# Side-chain choices in a nanobody against the XerC core-binding domain

The nanobody covered a mostly helical surface on the core-binding domain of the tyrosine recombinase XerC from Chlamydia pneumoniae. Nonpolar and aromatic side chains from neighbouring helices formed a patch there, bordered by charged residues and a loop. All structures and binding outcomes described here were computed, with none measured in the laboratory.

Target sequence: MIASIYSFLDYLKMVKSASPHTLRNYCLDLNGLKIFLEERGNLAPSSPLQLATEKRKVSELPFSLFTKEHVRMYIAKLIENGKAKRTIKRCLSSIKSFAHYCV

Starting nanobody sequence: QGQLVESGGGLVQPGGSLRLSCADAGSTGFVLFTAWYRQAPGKERELVARINDYGITNYADFVKGRFTISRDNAKSTLYLQMNSLKPEDTAMYYCARREFVGFGASEYWGQGTRVTVSA

Predicted starting complex, target first:
């Protein structure tokens, strides 16, 4: 899964000409999901997502953890943690865009 | 005082038992897990046990049924029941909490409680 996130971020940069600000937001939103899925799968924490290619580390995160149910649980945790509605909406949009890219 | 405070360490004979406690009054965020780590002299810090927000536990291989992690949410307290203690369990034991902060993670550590297993 992590390699696919980096492929998606590179696609956004190189093909869609996404701004640095837009890329940073996607990276942040997907890093939050990554942390949640690692914990849900009882996996050891891994390095944060990095936009800089030379800083990237690829760890194993099974795509089997990337489910609609786990995404709903993650969003519920963001709501419980008091994230603003617009922040949650942006995060869900980033996740859906990544999921679409992976199909 | 949002720090983790360990207690319950001490001197015990081989085969004995101890119960470690960690008071965790400072959590204000999205807790990913709480855990016990240990560090013996001259060794690196290592995970002993962790429990996540859903109650799923994970134990190091060397624990093998001798230790049990639990959490009392009403008291905001993490426990480690340590049975069948061996001299190799002698270490400083640390309580830790990993929280989701922003779209990243932060770790809090206690100062530790000493466990000594010797005749």
């Amino acid at each position: 899964m992590i390699a696919s996130i980096y492929s998606f971020l590179d696609y956004l940069k190189m093909v869609k000409s996404a701004s640095p600000h837009t890329l940073r937001n996607y990276c942040l939103d997907l890093n939050g999901l990554k942390i949640f899925l690692e914990e849900r799968g009882n996996l050891a924490p891994s390095s944060p997502l990095q936009l800089a290619t030379e800083k990237r580390k690829v760890s194993e995160l099974p795509f089997s953890l990337f489910t609609k149910e786990h995404v709903r649980m993650y969003i519920a945790k963001l709501i419980e943690n008091g994230k603003a509605k617009r922040t949650i909406k942006r995060c869900l949009s980033s996740i859906k865009s990544f999921a679409h890219y992976c199909v | 005082q949002g720090q983790l405070v360990e207690s319950g360490g001490g001197l015990v004979q081989p085969g004995g038992s101890l119960r470690l406690s960690c008071a965790d009054a400072g959590s204000t965020g999205f807790v990913l897990f709480t855990a016990w780590y240990r560090q013996a002299p001259g060794k690196e810090r290592e995970l002993v046990a962790r429990i996540n927000d859903y109650g799923i536990t994970n134990y190091a291989d060397f624990v093998k049924g001798r230790f049990t992690i639990s959490r009392d949410n009403a008291k905001s307290t993490l426990y480690l029941q340590m049975n069948s203690l061996k001299p190799e369990d002698t270490a400083m034991y640390y309580c830790a909490r990993r929280e989701f902060v922003g779209f990243g993670a932060s770790e809090y550590w206690g100062q530790g409680t000493r466990v000594t297993v010797s005749a």

Residues are numbered sequentially along each chain, without an antibody numbering scheme. At the start, the binder's CDR3 loop laid Phe100 and Phe103 on the helical patch around target Gly32. CDR1 supplied Phe30, Leu32 and Phe33 for further packing, while Arg50 and Asp53 of CDR2 formed salt bridges with target Glu39 and Lys77, respectively. Each variant was made from, and compared with, the best design so far, called the incumbent.

## 1. Phe33Lys

The Phe33Lys variant was predicted to bind far more weakly than the starting design. In CDR1, Phe33 had rested against target Glu39 and Pro45, whereas the lysine variant could not be placed reliably. A positive charge near a glutamate can look attractive, but the result suggested that a broad ring against the proline was worth more than a possible salt bridge. The starting design remained the incumbent.

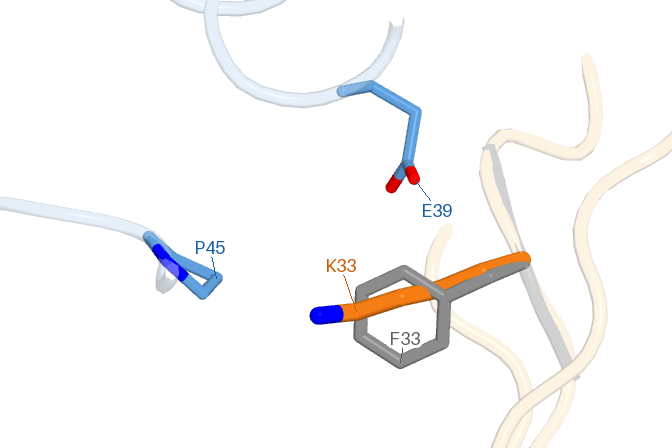
Phe33Lys laid onto the earlier pose near target Glu39 and Pro45, with the old side chain gray, the new one orange and target residues blue. These views use one predicted model apiece and draw its polar contacts as dashes; the text counts only contacts that most of the models share.

## 2. Phe30Trp

With Phe30Trp, the nanobody was predicted to bind far more tightly. Phe30 in CDR1 had contacted target Phe36 and Lys77; tryptophan kept these partners and also reached Tyr74 and Asn81. The larger indole ring probably covered the helical surface more fully, outweighing the loss of a hydrogen bond from the binder's Gly102 backbone to target Lys83. This variant became the incumbent.

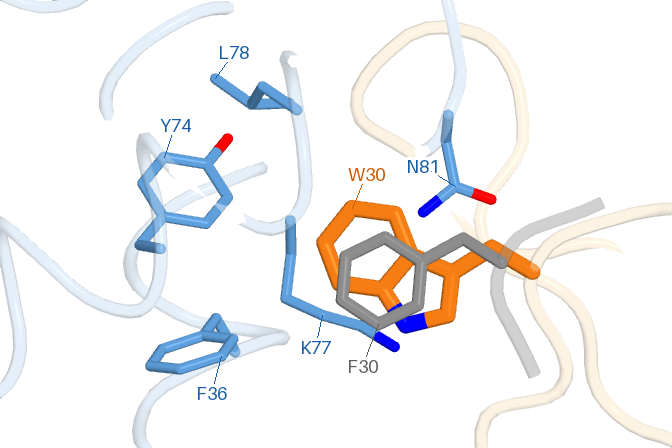
Phe30Trp with target Phe36, Tyr74, Lys77, Leu78 and Asn81.

## 3. Ile56Asn/Phe100Leu

The paired substitutions Ile56Asn/Phe100Leu gave a variant predicted to bind much more weakly. Ile56 in CDR2 had only grazed target Asn42, while Phe100 in CDR3 had sat against target Gly32, Ile35, Tyr74 and Leu78. No dependable bound arrangement emerged afterwards. Replacing that well-surrounded ring with a smaller, branched side chain seemed the likelier cause, although neither substitution was tested alone. Both were dropped.

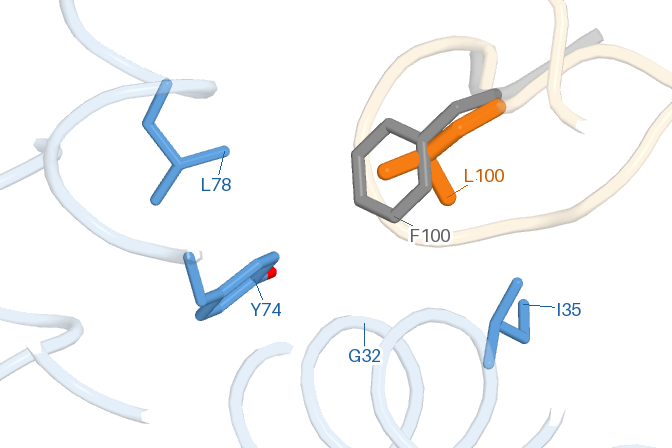
Phe100Leu with target Gly32, Ile35, Tyr74 and Leu78.

## 4. Gly29Ser

Gly29Ser left predicted binding about the same. Either residue at this CDR1 position made only glancing contact with target Asn81. Elsewhere, target Leu78 exchanged binder Phe100 for Trp30 as a packing partner, and binder Phe103 lost a backbone hydrogen bond with target Gly32. These shifts brought no clear advantage, so glycine stayed.

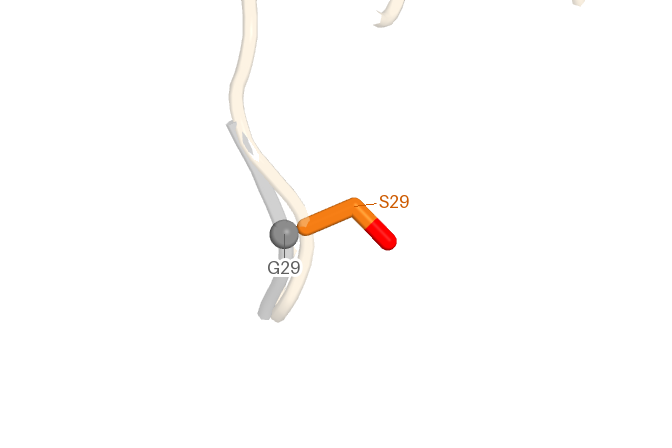
Gly29Ser, with no target residue near enough to be drawn.

## 5. Phe103His

Phe103His was predicted to make the nanobody bind far more weakly. In CDR3, Phe103 had lain against target Leu28, Gly32, Leu78, Thr87 and Cys91, with its backbone hydrogen-bonded to Asn31 and Gly32. The histidine variant had no trustworthy position on the target. Although aromatic, histidine is smaller and more polar, and it plausibly suited this largely nonpolar site poorly. The incumbent stood.

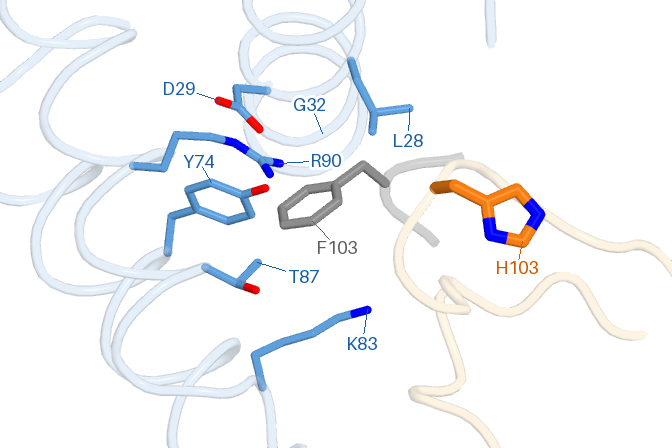
Phe103His laid onto the earlier pose, with target Leu28, Asp29, Gly32, Tyr74, Lys83, Thr87 and Arg90.

## 6. Arg98Ala/Phe100Tyr

The variant carrying Arg98Ala/Phe100Tyr was predicted to bind much more weakly and was set aside. Within CDR3, Arg98 had leaned on target Pro45, and Phe100 on target Gly32, Ile35, Tyr74 and Leu78. The new complex was too uncertain for its contacts to be read. Alanine removed most of one side chain, while tyrosine added a hydroxyl that may have been hard to accommodate in nonpolar surroundings. Either or both could have been responsible.

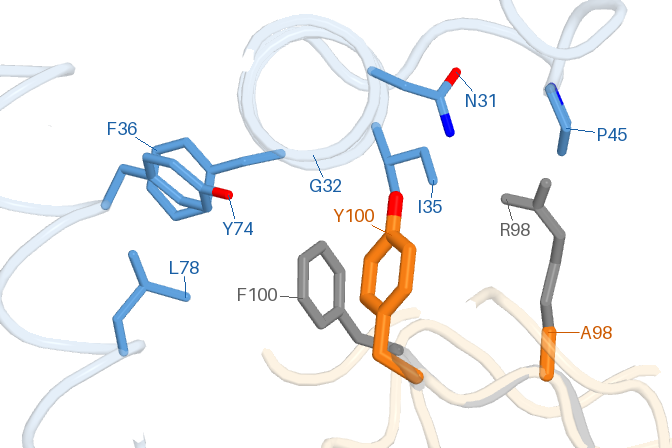
Arg98Ala/Phe100Tyr laid onto the earlier pose, with target Asn31, Gly32, Ile35, Phe36, Pro45, Tyr74 and Leu78.

## 7. Asp53Ser

After Asp53Ser, the nanobody was predicted to bind more tightly. This CDR2 position gave up its salt bridge with target Lys77 and instead hydrogen-bonded to target Glu39 through both backbone and side chain. Binder Asn52 gained a hydrogen bond to the Glu39 backbone, and Trp30 replaced Phe100 against target Leu78. Hydrogen bonds from binder Arg50 to target Leu43 and from binder Phe103 to target Gly32 disappeared.

Removing a negative charge may have let CDR2 settle closer to the acidic Glu39. A salt bridge can be worth less than it appears, since both charges must shed some water to pair. Ser53 joined Trp30 in the incumbent.

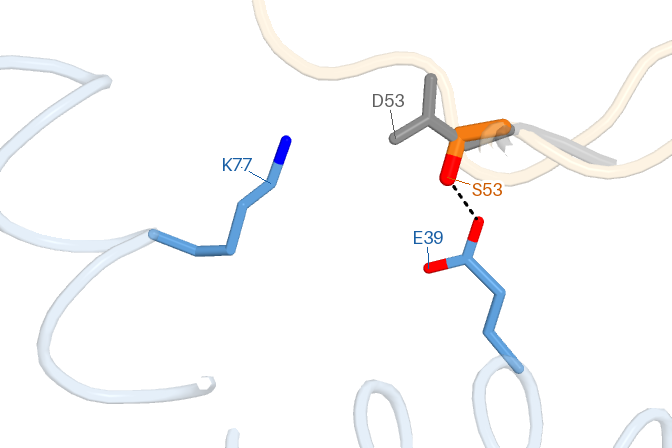
Asp53Ser with target Glu39 and Lys77.

## 8. Gly29Ser

Gly29Ser, now made alongside Ser53, was predicted to bind about as tightly as the incumbent. Serine, like glycine, merely brushed target Asn81. Its hydroxyl apparently found nothing useful to do in either background, and it was not kept.

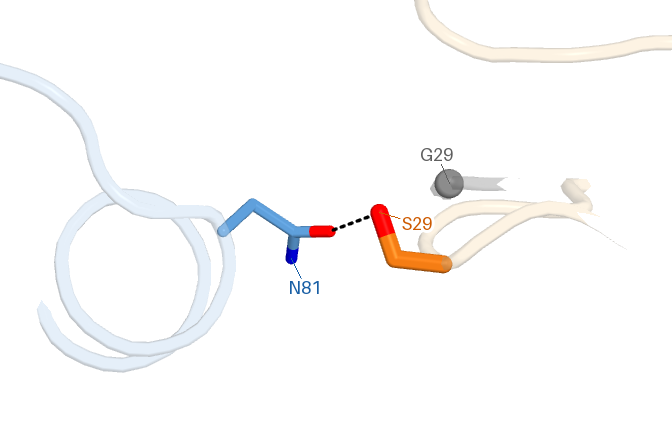
Gly29Ser with target Asn81.

## 9. Glu99Asp

Predicted binding was essentially unchanged by Glu99Asp. Neither acid had a lasting contact with the target, even though the CDR3 neighbours Arg98 and Phe100 both did. Shortening this side chain while preserving its charge seemed to matter little, and the incumbent retained Glu99.

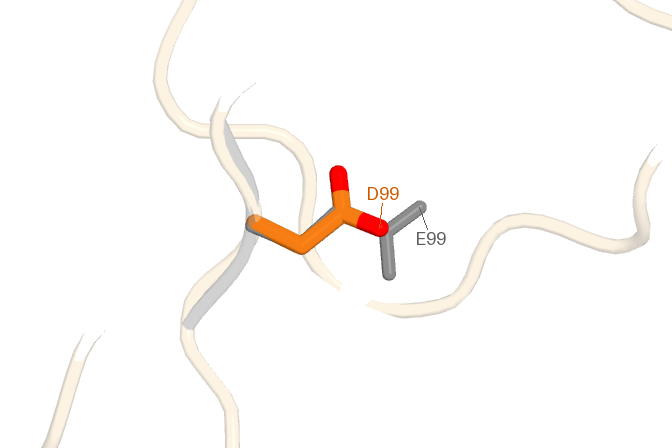
Glu99Asp, with no target residue within drawing range.

## 10. Thr28Ser

Thr28Ser made no appreciable difference to predicted binding. This CDR1 position lacked a stable target partner before and after, so the methyl group lost with threonine had probably contributed little to the interface. The substitution was not carried forward.

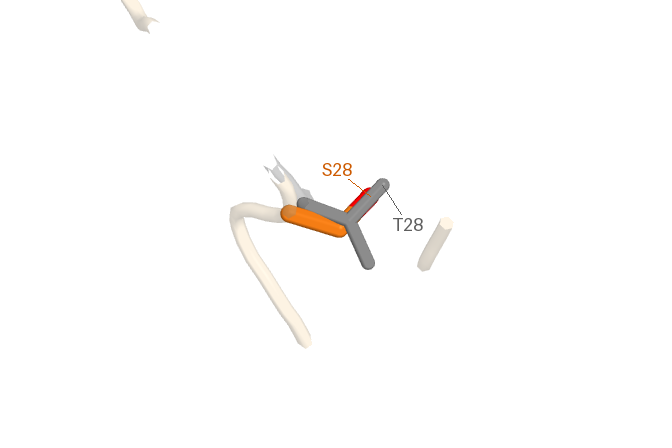
Thr28Ser, with no target residue close enough to appear.

## 11. Ser106Glu

The Ser106Glu variant was predicted to bind much as the incumbent did. Neither serine nor glutamate at this CDR3 position engaged the target consistently. That probably explained why added length and a new negative charge were tolerated without benefit. Ser106 remained.

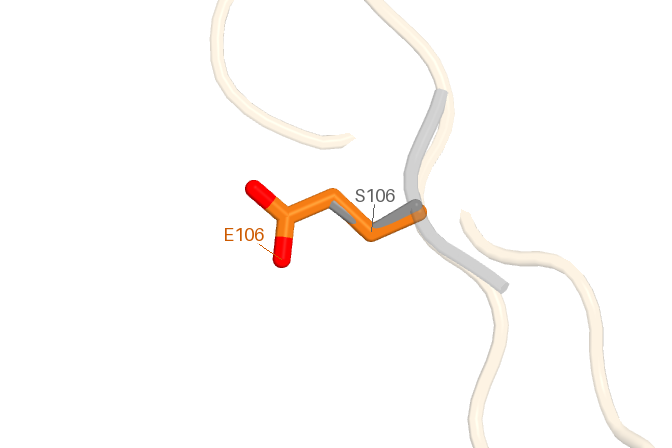
Ser106Glu, with no target residue near enough to show.

## 12. Phe103Leu/Ala105Val

With Phe103Leu/Ala105Val, the nanobody was predicted to bind far more weakly. In the incumbent's CDR3, Phe103 had contacted target Leu28, Gly32, Leu78, Lys83, Thr87 and Cys91, while Ala105 had scarcely reached target Ile35. The variant yielded no convincing complex. Leucine is nonpolar but may have lacked the reach and flat face of the ring; crowding by valine could not be excluded either. Neither substitution was retained.

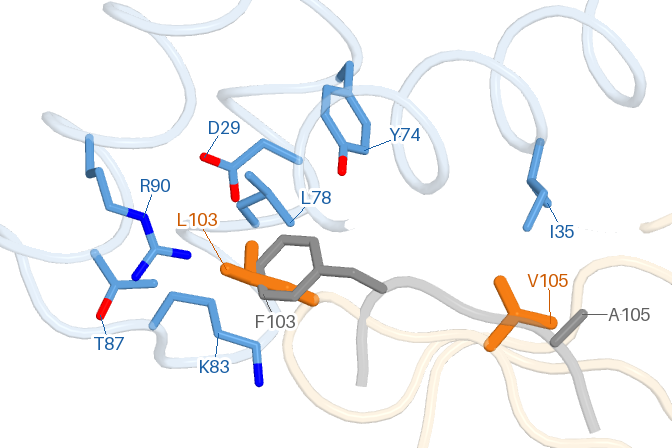
Phe103Leu/Ala105Val with target Asp29, Ile35, Tyr74, Leu78, Lys83, Thr87 and Arg90.

## 13. Ile56Gly/Glu107Tyr

The Ile56Gly/Glu107Tyr variant was predicted to bind more tightly. Ile56 in CDR2 had by now been packed against target Asn42, which glycine only skimmed. In CDR3, Glu107 had lacked a steady partner, and tyrosine made marginal contact with target Pro45.

The clearer gains lay elsewhere: binder Arg50 met target Ala44, the binder's Thr57 backbone hydrogen-bonded to target Asn42, and binder Arg98 formed a salt bridge with target Glu39. Glycine may have let CDR2 approach the target loop, or removing Glu107 may have freed Arg98 to pair across the interface. The contributions could not be separated, and both substitutions entered the incumbent.

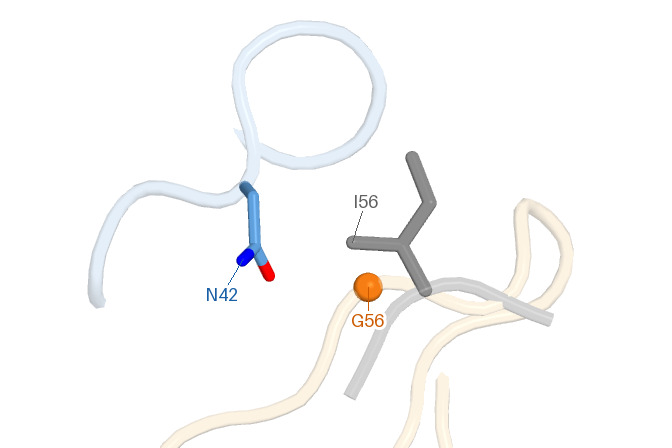
Ile56Gly with target Asn42.

## 14. Leu32Tyr

Leu32Tyr produced a variant predicted to bind much more weakly. Leu32 in CDR1 had fitted against target Ile35 and Glu39, and with tyrosine the binder's placement became unreliable. The longer, rigid side chain probably lacked room against the helix, in contrast to the enlargement at binder position 30. Leucine was kept.

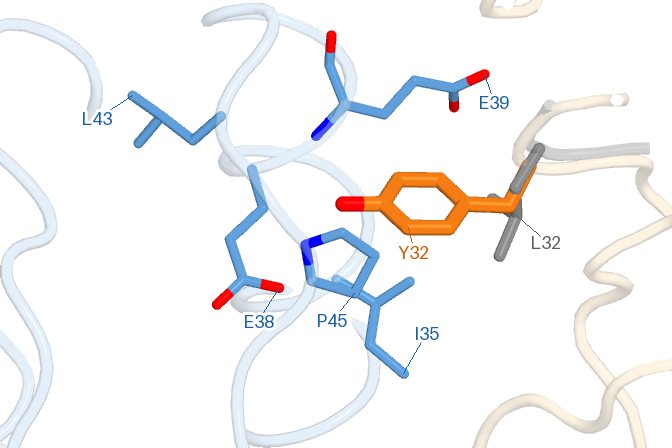
Leu32Tyr with target Ile35, Glu38, Glu39, Leu43 and Pro45.

## 15. Arg98Tyr

Arg98Tyr left predicted binding roughly level. Tyrosine preserved this CDR3 position's packing against target Pro45 but lost the salt bridge with target Glu39. Meanwhile, binder Asn52 gained packing against that glutamate, and Ser53 recovered hydrogen bonds to it that the incumbent no longer showed. These gains may have offset the loss, or the bridge may have added little. Arg98 stayed.

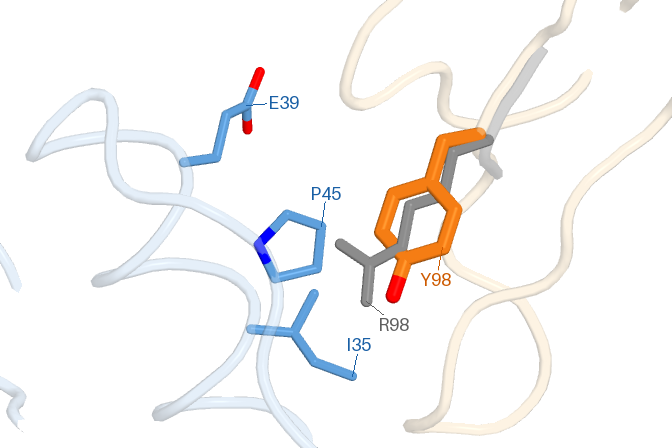
Arg98Tyr with target Ile35, Glu39 and Pro45.

## 16. Phe103Gln

The Phe103Gln variant was predicted to bind more weakly. Glutamine kept the contact with target Leu28 and the backbone hydrogen bond to Asn31, and added hydrogen bonds to target Asp29 and Arg90. However, it lost the ring's packing against target Gly32, Leu78, Thr87 and Cys91. Binder Gly102 regained its backbone bond to target Lys83, while binder Asn58 lost a hydrogen bond to target Asn42.

The new polar contacts apparently repaid only part of the lost packing, which may explain why the setback was milder than with histidine. The incumbent kept Phe103.

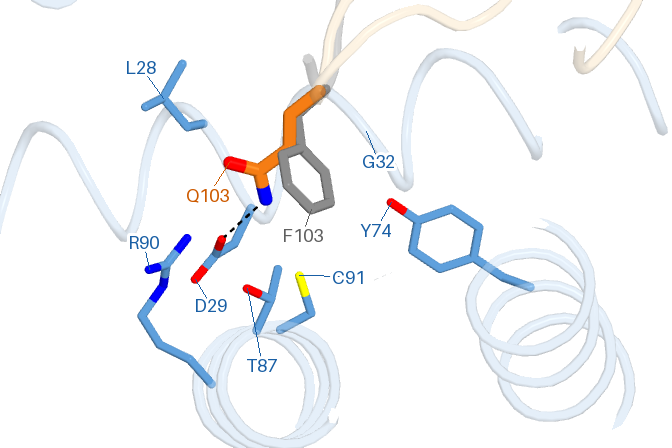
Phe103Gln with target Leu28, Asp29, Gly32, Tyr74, Thr87, Arg90 and Cys91.

## What this surface wants from a binder

The best design overall carried Phe30Trp/Asp53Ser/Ile56Gly/Glu107Tyr. It was predicted to bind far more tightly than the start, and its interface was modelled with confidence.

Final nanobody sequence: QGQLVESGGGLVQPGGSLRLSCADAGSTGWVLFTAWYRQAPGKERELVARINSYGGTNYADFVKGRFTISRDNAKSTLYLQMNSLKPEDTAMYYCARREFVGFGASYYWGQGTRVTVSA

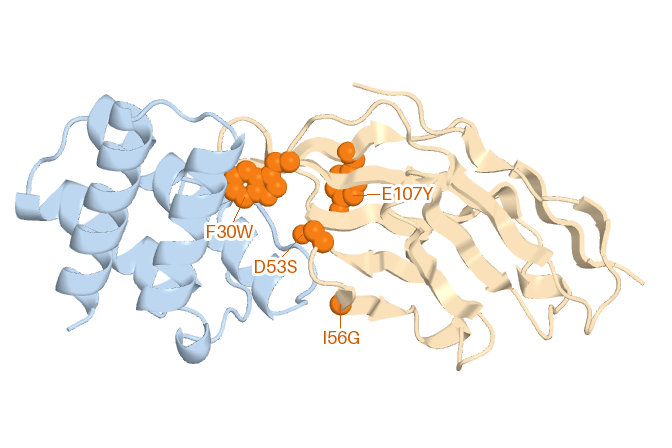
The whole final complex, with the target pale blue, the binder pale orange and side chains that differ from the start as orange spheres.

The predictions favored large aromatic side chains over the helices. Binder Trp30, which outperformed phenylalanine, finished against target Tyr74, Lys77, Leu78 and Asn81. Binder Phe103 covered the site around target Leu28 and Cys91 and was preferred to histidine or glutamine. Binder Phe100 lay against target Gly32, Ile35 and Tyr74, though the case for keeping it came from paired substitutions. Nearby, the binder fared best with the more compact Leu32 against target Ile35 and the Phe33 ring against target Pro45. At position 98, arginine and tyrosine served about equally.

Around target Glu39 and Asn42, the predictions favored a CDR2 with neutral serine over aspartate at 53, with Asn52, Thr57 and Asn58 supplying the final hydrogen bonds. Binder Gly56 and Tyr107 were supported only as a pair, and the substitutions tried at 28, 29, 99 and 106 offered little. The changes to avoid, as modelled, were lysine at binder position 33, a bulky ring at 32, and giving up the phenylalanines at 100 and 103, at the latter even in exchange for new hydrogen bonds.